Student: A phenylalanine sits in a loop of our target, the eukaryotic small nuclear ribonucleoprotein G. How do we judge antibody Fv designs against the surface around it?

The target sequence is: MSKAHPPELKKFMDKKLSMKLNGGRHVQGILRGFDPFMNLVIDECVEMATSGQQNNIGMVVIRGSSIIMLEALQRV

The starting Fv is: VH: QVQLQESGPGLVKPSQTLSLTCSFSGFSISSGPYVFGWIRQPSGKGLEWLAHIDLIGETNYNPSLKSRLTISKDTSKNQVSLKITSVTAADTAVYFCARLDTLGEERYSWGQGTLVTVSS VL: DIQMTQSTSSLSASVGDRVTITCRASQSIGDALNWYQQKPGKAVKLLIYWADTLQSGVPSRFSGSGSGTDYTLTISSLQQEDFATYFCQQIYTTSFTFGQGTKLEIK

Computed backbone of the complex, before any changes:
Amino acid sequence: MSKAHPPELKKFMDKKLSMKLNGGRHVQGILRGFDPFMNLVIDECVEMATSGQQNNIGMVVIRGSSIIMLEALQRV
Amino acid sequence: QVQLQESGPGLVKPSQTLSLTCSFSGFSISSGPYVFGWIRQPSGKGLEWLAHIDLIGETNYNPSLKSRLTISKDTSKNQVSLKITSVTAADTAVYFCARLDTLGEERYSWGQGTLVTVSS
Amino acid sequence: DIQMTQSTSSLSASVGDRVTITCRASQSIGDALNWYQQKPGKAVKLLIYWADTLQSGVPSRFSGSGSGTDYTLTISSLQQEDFATYFCQQIYTTSFTFGQGTKLEIK
Repeated sequence: MSKAHPPELKKFMDKKLSMKLNGGRHVQGILRGFDPFMNLVIDECVEMATSGQQNNIGMVVIRGSSIIMLEALQRV
Repeated sequence: QVQLQESGPGLVKPSQTLSLTCSFSGFSISSGPYVFGWIRQPSGKGLEWLAHIDLIGETNYNPSLKSRLTISKDTSKNQVSLKITSVTAADTAVYFCARLDTLGEERYSWGQGTLVTVSS
Repeated sequence: DIQMTQSTSSLSASVGDRVTITCRASQSIGDALNWYQQKPGKAVKLLIYWADTLQSGVPSRFSGSGSGTDYTLTISSLQQEDFATYFCQQIYTTSFTFGQGTKLEIK
């Protein structure tokens, strides 16, 4: 999936997202807010370890520059 | 009730540094995922965005003014500040601070503005 | 930078009129557009964000529409208190440029 621009994030509000981050990290969570710089407020955030272990992080802010790919896990 | 109040010097001489402060009430600036910014309106002109501190605390500046601007946040005083160095008459404006609350409804709240005049 | 153009700088209307104010972007901004109301001596108020979403507490006579490059703010039945200047702003790029404003004068 290609990177989203800030306007495209409006339609993803309150949807569960899958995000690939720098350094091979993969997280999932619900989009609750964002700023014009693609920094995201993600609720119920879970980081997916390569071992298959899932680490629940809760509500976090994801740095926009760290997002390589973003995909909705629910129909938009 | 959320309130934003700008405070500034009123009058500044050319070549000096203009310092502005925004004080917040009704919330803590450390408590939510907020963006804070400064906007100005020169006399007889439209609004001009100056600077903001984004959700991750990084500063961003209007490129045409970047070398002269500094925005900062002081959580202990519940304040956001703006400095503009080497001011000229072109910096005479009403200065507004603003907050974006990103959770749920994306809301912008503005202060009432404070007039700054750059004059000898 | 994205230029935001409000083609009408001043507009006169009567109480009860339907009023539209337009804003055009120099490129598509994907609904990343806000509308503001400014009255002399008062704080600027957000009316509409993301092109068509009404800010909480704003009267329902205000609405926004448009897409791509062309956006409108509509006041369905003008009231005495709606005398003000109205600005659009794009938040698509980090320059956050504003339109020059449309002053609404009530006859």

Tutor: That ring is target F37, with each chain numbered sequentially. Every structure and binding outcome here is a computer prediction, with nothing measured. Each step is compared with the template, meaning the best design so far.

Student: Step 1 combines heavy-chain T102F, L103D and E105P with light-chain I91E, all in the CDR3 loops. What do the original residues touch?

Tutor: The starting design has no reliable placement on the target, so we cannot say. The variant ranks lower, and the start remains the template. Its placement is uncertain too, leaving no contacts to explain the result.

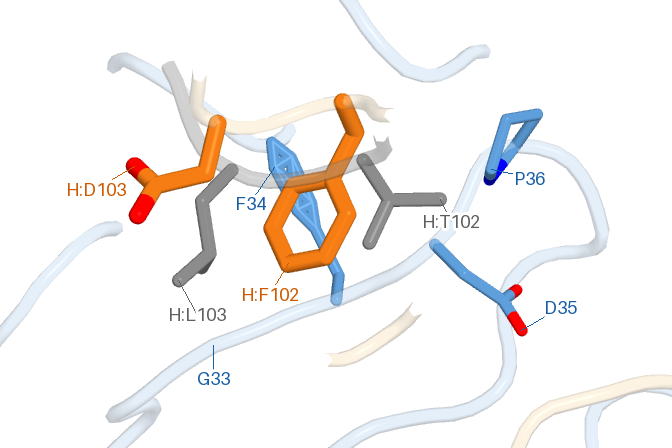
Heavy-chain T102F and L103D near target G33 to P36, with the old binder laid onto the new pose, old side chains gray, new ones orange and target residues blue. In every panel, a dashed line is a polar contact in that particular model; a bond that most other predictions lack is treated as absent in the text.

Student: Step 2 is heavy-chain I56F, in CDR-H2.

Tutor: The isoleucine has no contacts we can trust. Predicted affinity rises sharply, and I56F enters the template. The Fv now has a defined pose, with the ring against target N39, V61, I62 and R63. A broad aromatic face probably covers this patch better than a branched side chain.

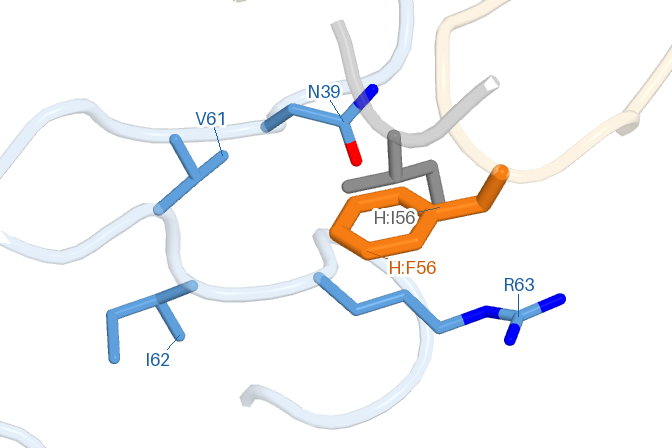
Heavy-chain I56F with target N39, V61, I62 and R63.

Student: Step 3, heavy-chain F56E, swaps the ring on that patch for an acid.

Tutor: The variant ranks far lower and loses its defined pose, so phenylalanine stays. Any attraction to target R63 apparently cannot make up for the lost nonpolar packing.

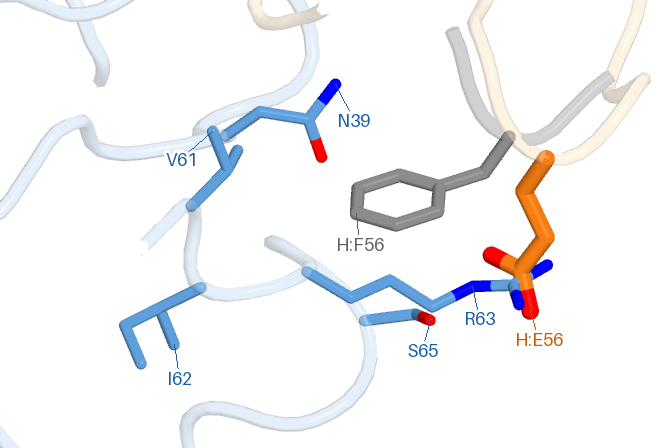
Heavy-chain F56E laid onto the earlier pose, near target N39, V61 and R63.

Student: What about step 4, heavy-chain V35T in CDR-H1?

Tutor: The valine rests against target D35 and F37. Predicted affinity is essentially unchanged, and the template keeps valine. Threonine retains only F37, while heavy-chain T102 gains hydrogen bonds to target F34 and D35 and contact with V41. Light-chain A32 leaves target P7. The similar shape seems to fit, with gains and losses perhaps cancelling.

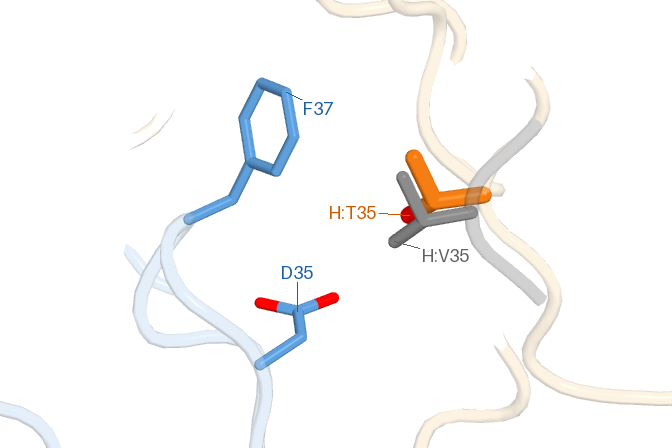
Heavy-chain V35T beside target D35 and F37.

Student: Step 5 reverses a charge in CDR-H2 with heavy-chain E58K.

Tutor: The glutamate lies against target F37, forms a salt bridge with R63 and hydrogen-bonds to S65. The variant is expected to be a much weaker binder and is set aside. Lysine keeps the F37 contact but loses both polar links, and its positive charge probably repels R63.

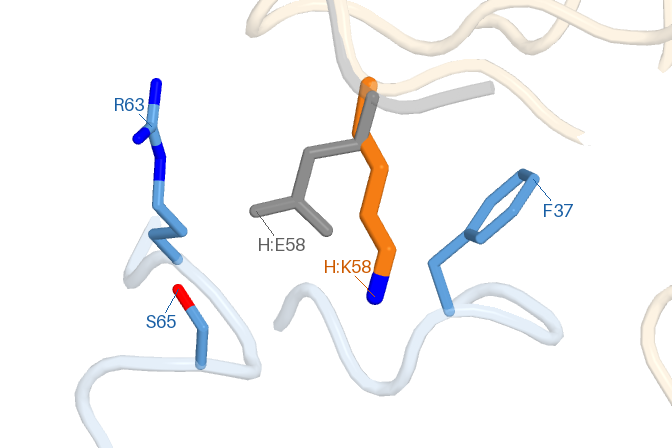
Heavy-chain E58K with target F37, R63 and S65.

Student: Step 6 is heavy-chain V35W, again replacing the valine that meets target D35 and F37.

Tutor: Predicted affinity falls steeply, so valine remains. No dependable pose emerges. Since valine and threonine both fit, tryptophan is probably too bulky for the space.

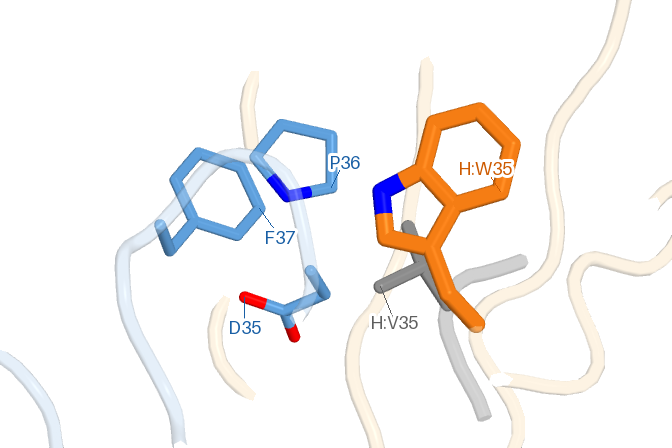
Heavy-chain V35W near target D35, P36 and F37.

Student: How does heavy-chain F56V fare in step 7?

Tutor: It removes the ring spanning target N39, V61, I62 and R63. The modelled interface deteriorates greatly, and the template stands. Valine reaches only N39 and R63. Heavy-chain L55 shifts from target V61 to D35, and heavy-chain V35 and E58 lose target F37, although light-chain D52 gains a salt bridge to target K10. Being nonpolar seems insufficient here, and the ring's reach may help seat its neighbours.

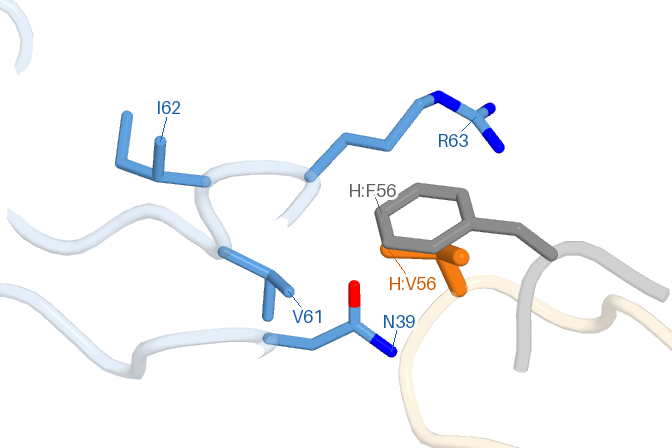
Heavy-chain F56V with target N39, V61, I62 and R63.

Student: Step 8 shortens an acid with heavy-chain E58D.

Tutor: The glutamate engages target F37, R63 and S65. Predicted affinity is higher with aspartate, which joins the template. It keeps the F37 packing and the R63 salt bridge but gives up the S65 hydrogen bond. A shorter side chain may cost less flexibility to hold in place, though the contacts alone do not explain the gain.

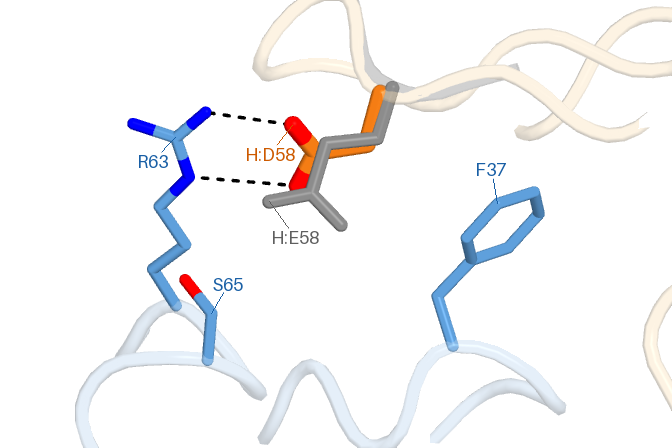
Heavy-chain E58D beside target F37, R63 and S65.

Student: Step 9 is heavy-chain L55K, in the same loop.

Tutor: The leucine touches target V61. Predicted affinity falls, so leucine is retained. Lysine still reaches V61, but a charged side chain is probably a poorer partner for that nonpolar strand residue.

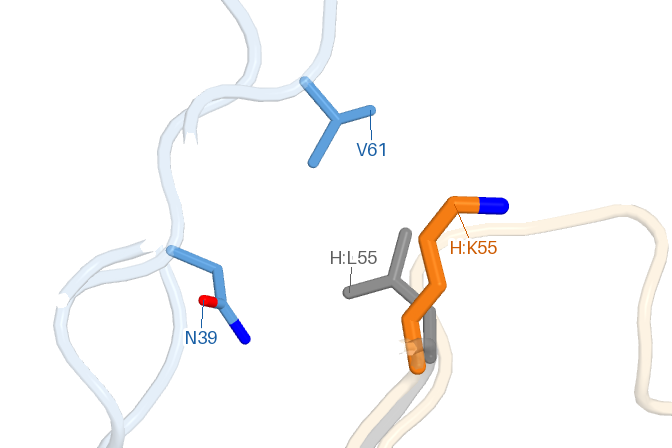
Heavy-chain L55K near target N39 and V61.

Student: What happens with light-chain Y92V, in CDR-L3, at step 10?

Tutor: The tyrosine lies against target H5 and P7. The variant ranks about level, leaving the template as it is. Valine keeps only P7, and heavy-chain N60 loses target F37. Those lost contacts appear to contribute little.

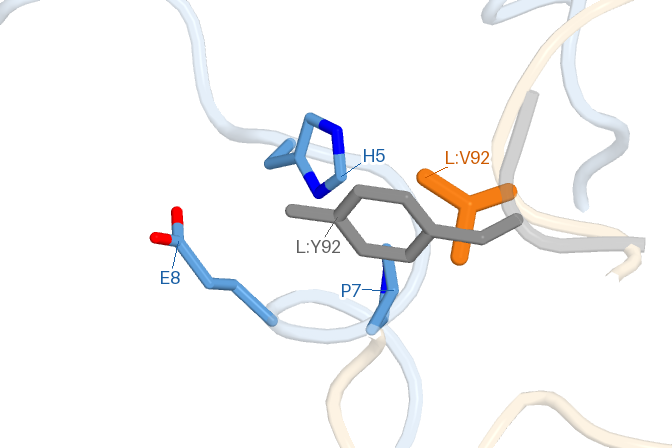
Light-chain Y92V with target H5, P7 and E8.

Student: Step 11 combines heavy-chain P33V and L103D with light-chain A32G and I91E, across the CDR1 and CDR3 loops.

Tutor: Beforehand, heavy-chain P33 touches target V41, and heavy-chain L103 touches target R32 and V41. Light-chain A32 meets target P7, while light-chain I91 has no consistent partner. The modelled interface improves, and all four edits enter the template.

Heavy-chain V33 now spans target V41 and V61, while heavy-chain D103 keeps only V41. Light-chain G32 and E91 just graze target P7. Elsewhere, heavy-chain R107 gains a hydrogen bond to the target F34 backbone, light-chain D31 reaches target K10, and light-chain W50 trades target P7 for M13. Wider strand coverage and this resettling may both help, but no single edit can take the credit. L103D and I91E also appear in the lower-ranking step 1, so a group's outcome is no verdict on each member.

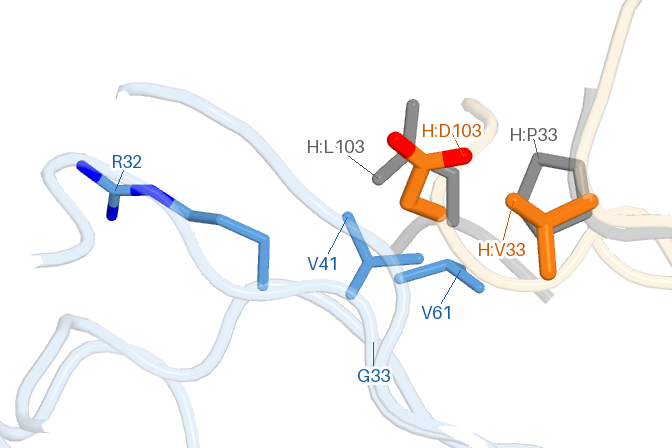
Heavy-chain L103D and P33V with target R32, G33, V41 and V61.

Student: Step 12 brings heavy-chain F56G, D58E and R107F together with light-chain Y92V.

Tutor: In the template, heavy-chain F56 covers target N39, V61 and R63, heavy-chain D58 meets target F37 and R63, and heavy-chain R107 bonds to the target F34 backbone. Light-chain Y92 touches target H5 and P7, now with a hydrogen bond to H5. Predicted affinity is far lower, and none of the edits is kept. The variant cannot be placed reliably. Losing the ring at heavy-chain 56 is a plausible cause given earlier steps, but this combination does not isolate it.

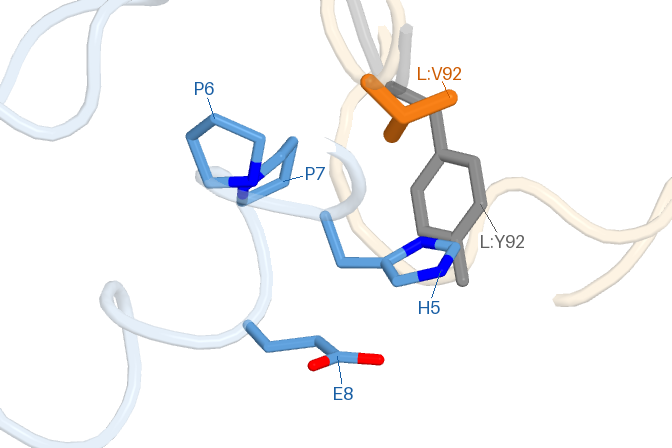
Light-chain Y92V laid onto the earlier pose, near target H5 to E8.

Student: Step 13 is heavy-chain D58F. What does a ring do there?

Tutor: It replaces the aspartate that touches target F37 and pairs with R63. The design ranks lower, so aspartate stays. Phenylalanine contacts both residues but cannot form a salt bridge, while heavy-chain D103 picks up target R32. Together with the lysine result, this suggests that negative charge matters at position 58.

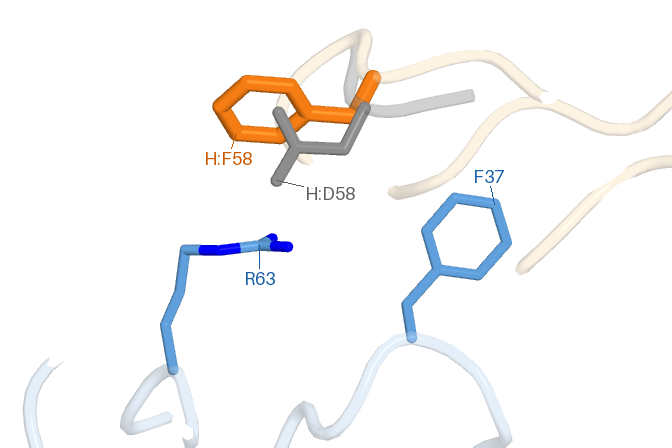
Heavy-chain D58F with target F37 and R63.

Student: Step 14 combines heavy-chain L100T and R107L with light-chain W50L and Y92A.

Tutor: In CDR-H3, L100 rests on target P36 and R107 bonds to the target F34 backbone. Light-chain W50, in CDR-L2, contacts target K10, M13 and F34, with a backbone hydrogen bond to K10. Light-chain Y92 meets target H5 and P7. The modelled interface deteriorates severely, and the template is unchanged.

Heavy-chain T100 keeps target P36, but heavy-chain L107 has no lasting contact. Light-chain L50 touches only target P7 and K10, and light-chain A92 merely brushes target H5. Heavy-chain T102 and D103 also lose target G33 and V41, respectively. Thinner coverage around target F34 and M13 may be responsible, though the edits cannot be separated.

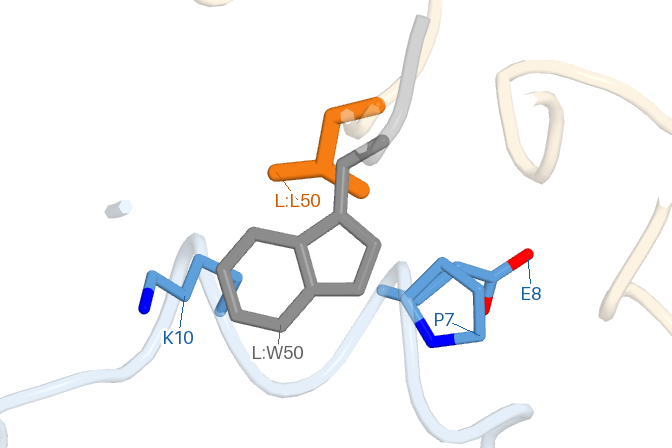
Light-chain W50L near target P7, E8 and K10, with the old binder laid onto the new pose.

Student: Step 15 is light-chain Y92K.

Tutor: The tyrosine sits against target H5 and P7 and hydrogen-bonds to H5. Predicted affinity holds about steady, and tyrosine stays. Lysine touches both without the hydrogen bond, and light-chain T94 gains target P36. As with valine, this position seems tolerant.

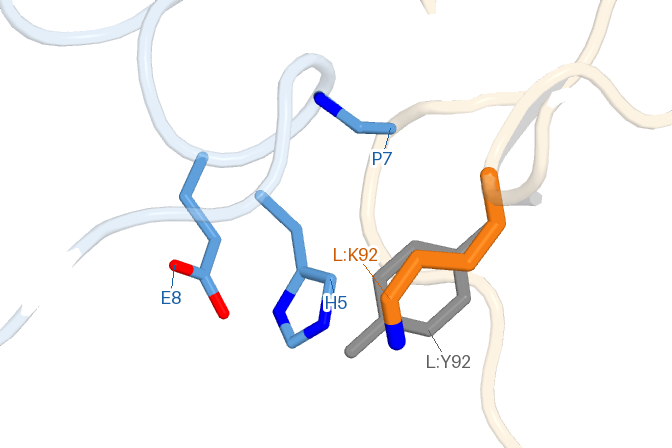
Light-chain Y92K beside target H5, P7 and E8.

Student: Which design ranks highest overall?

Tutor: The template from step 11, which is expected to be a much stronger binder than the start and has a confidently modelled interface. It carries heavy-chain P33V, I56F, E58D and L103D, plus light-chain A32G and I91E.

Its sequence is: VH: QVQLQESGPGLVKPSQTLSLTCSFSGFSISSGVYVFGWIRQPSGKGLEWLAHIDLFGDTNYNPSLKSRLTISKDTSKNQVSLKITSVTAADTAVYFCARLDTDGEERYSWGQGTLVTVSS VL: DIQMTQSTSSLSASVGDRVTITCRASQSIGDGLNWYQQKPGKAVKLLIYWADTLQSGVPSRFSGSGSGTDYTLTISSLQQEDFATYFCQQEYTTSFTFGQGTKLEIK

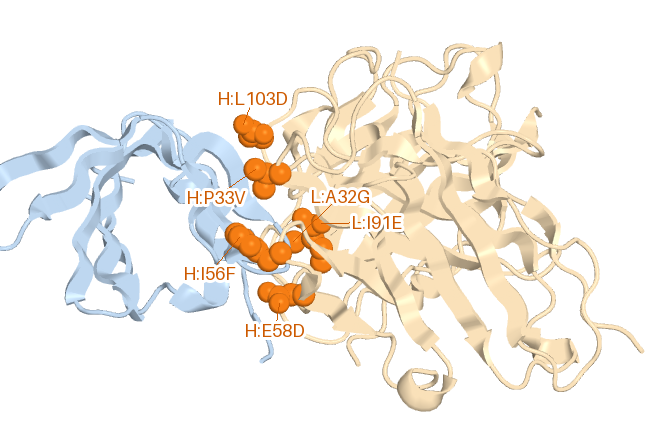
The whole final complex, with the target pale blue, the binder pale orange and side chains that differ from the start shown as orange spheres.

Student: So what does this target want from a binder?

Tutor: The predictions most clearly favor phenylalanine at heavy-chain 56, across target N39, V61 and R63, and an acid at heavy-chain 58, preferably aspartate, touching target F37 and pairing with R63. They also favor a compact valine or threonine at heavy-chain 35 beside target F37, and nonpolar leucine at heavy-chain 55 against target V61.

Heavy-chain V33 on the target's strands, heavy-chain R107 at the target F34 backbone and light-chain W50 over target K10, M13 and F34 extend the modelled interface, though their support comes only from grouped edits. Light-chain 92 accepts varied side chains.

The predictions argue against smaller or acidic residues at heavy-chain 56, bulk at heavy-chain 35, lysine at heavy-chain 55 or 58, and giving up the salt bridge to target R63.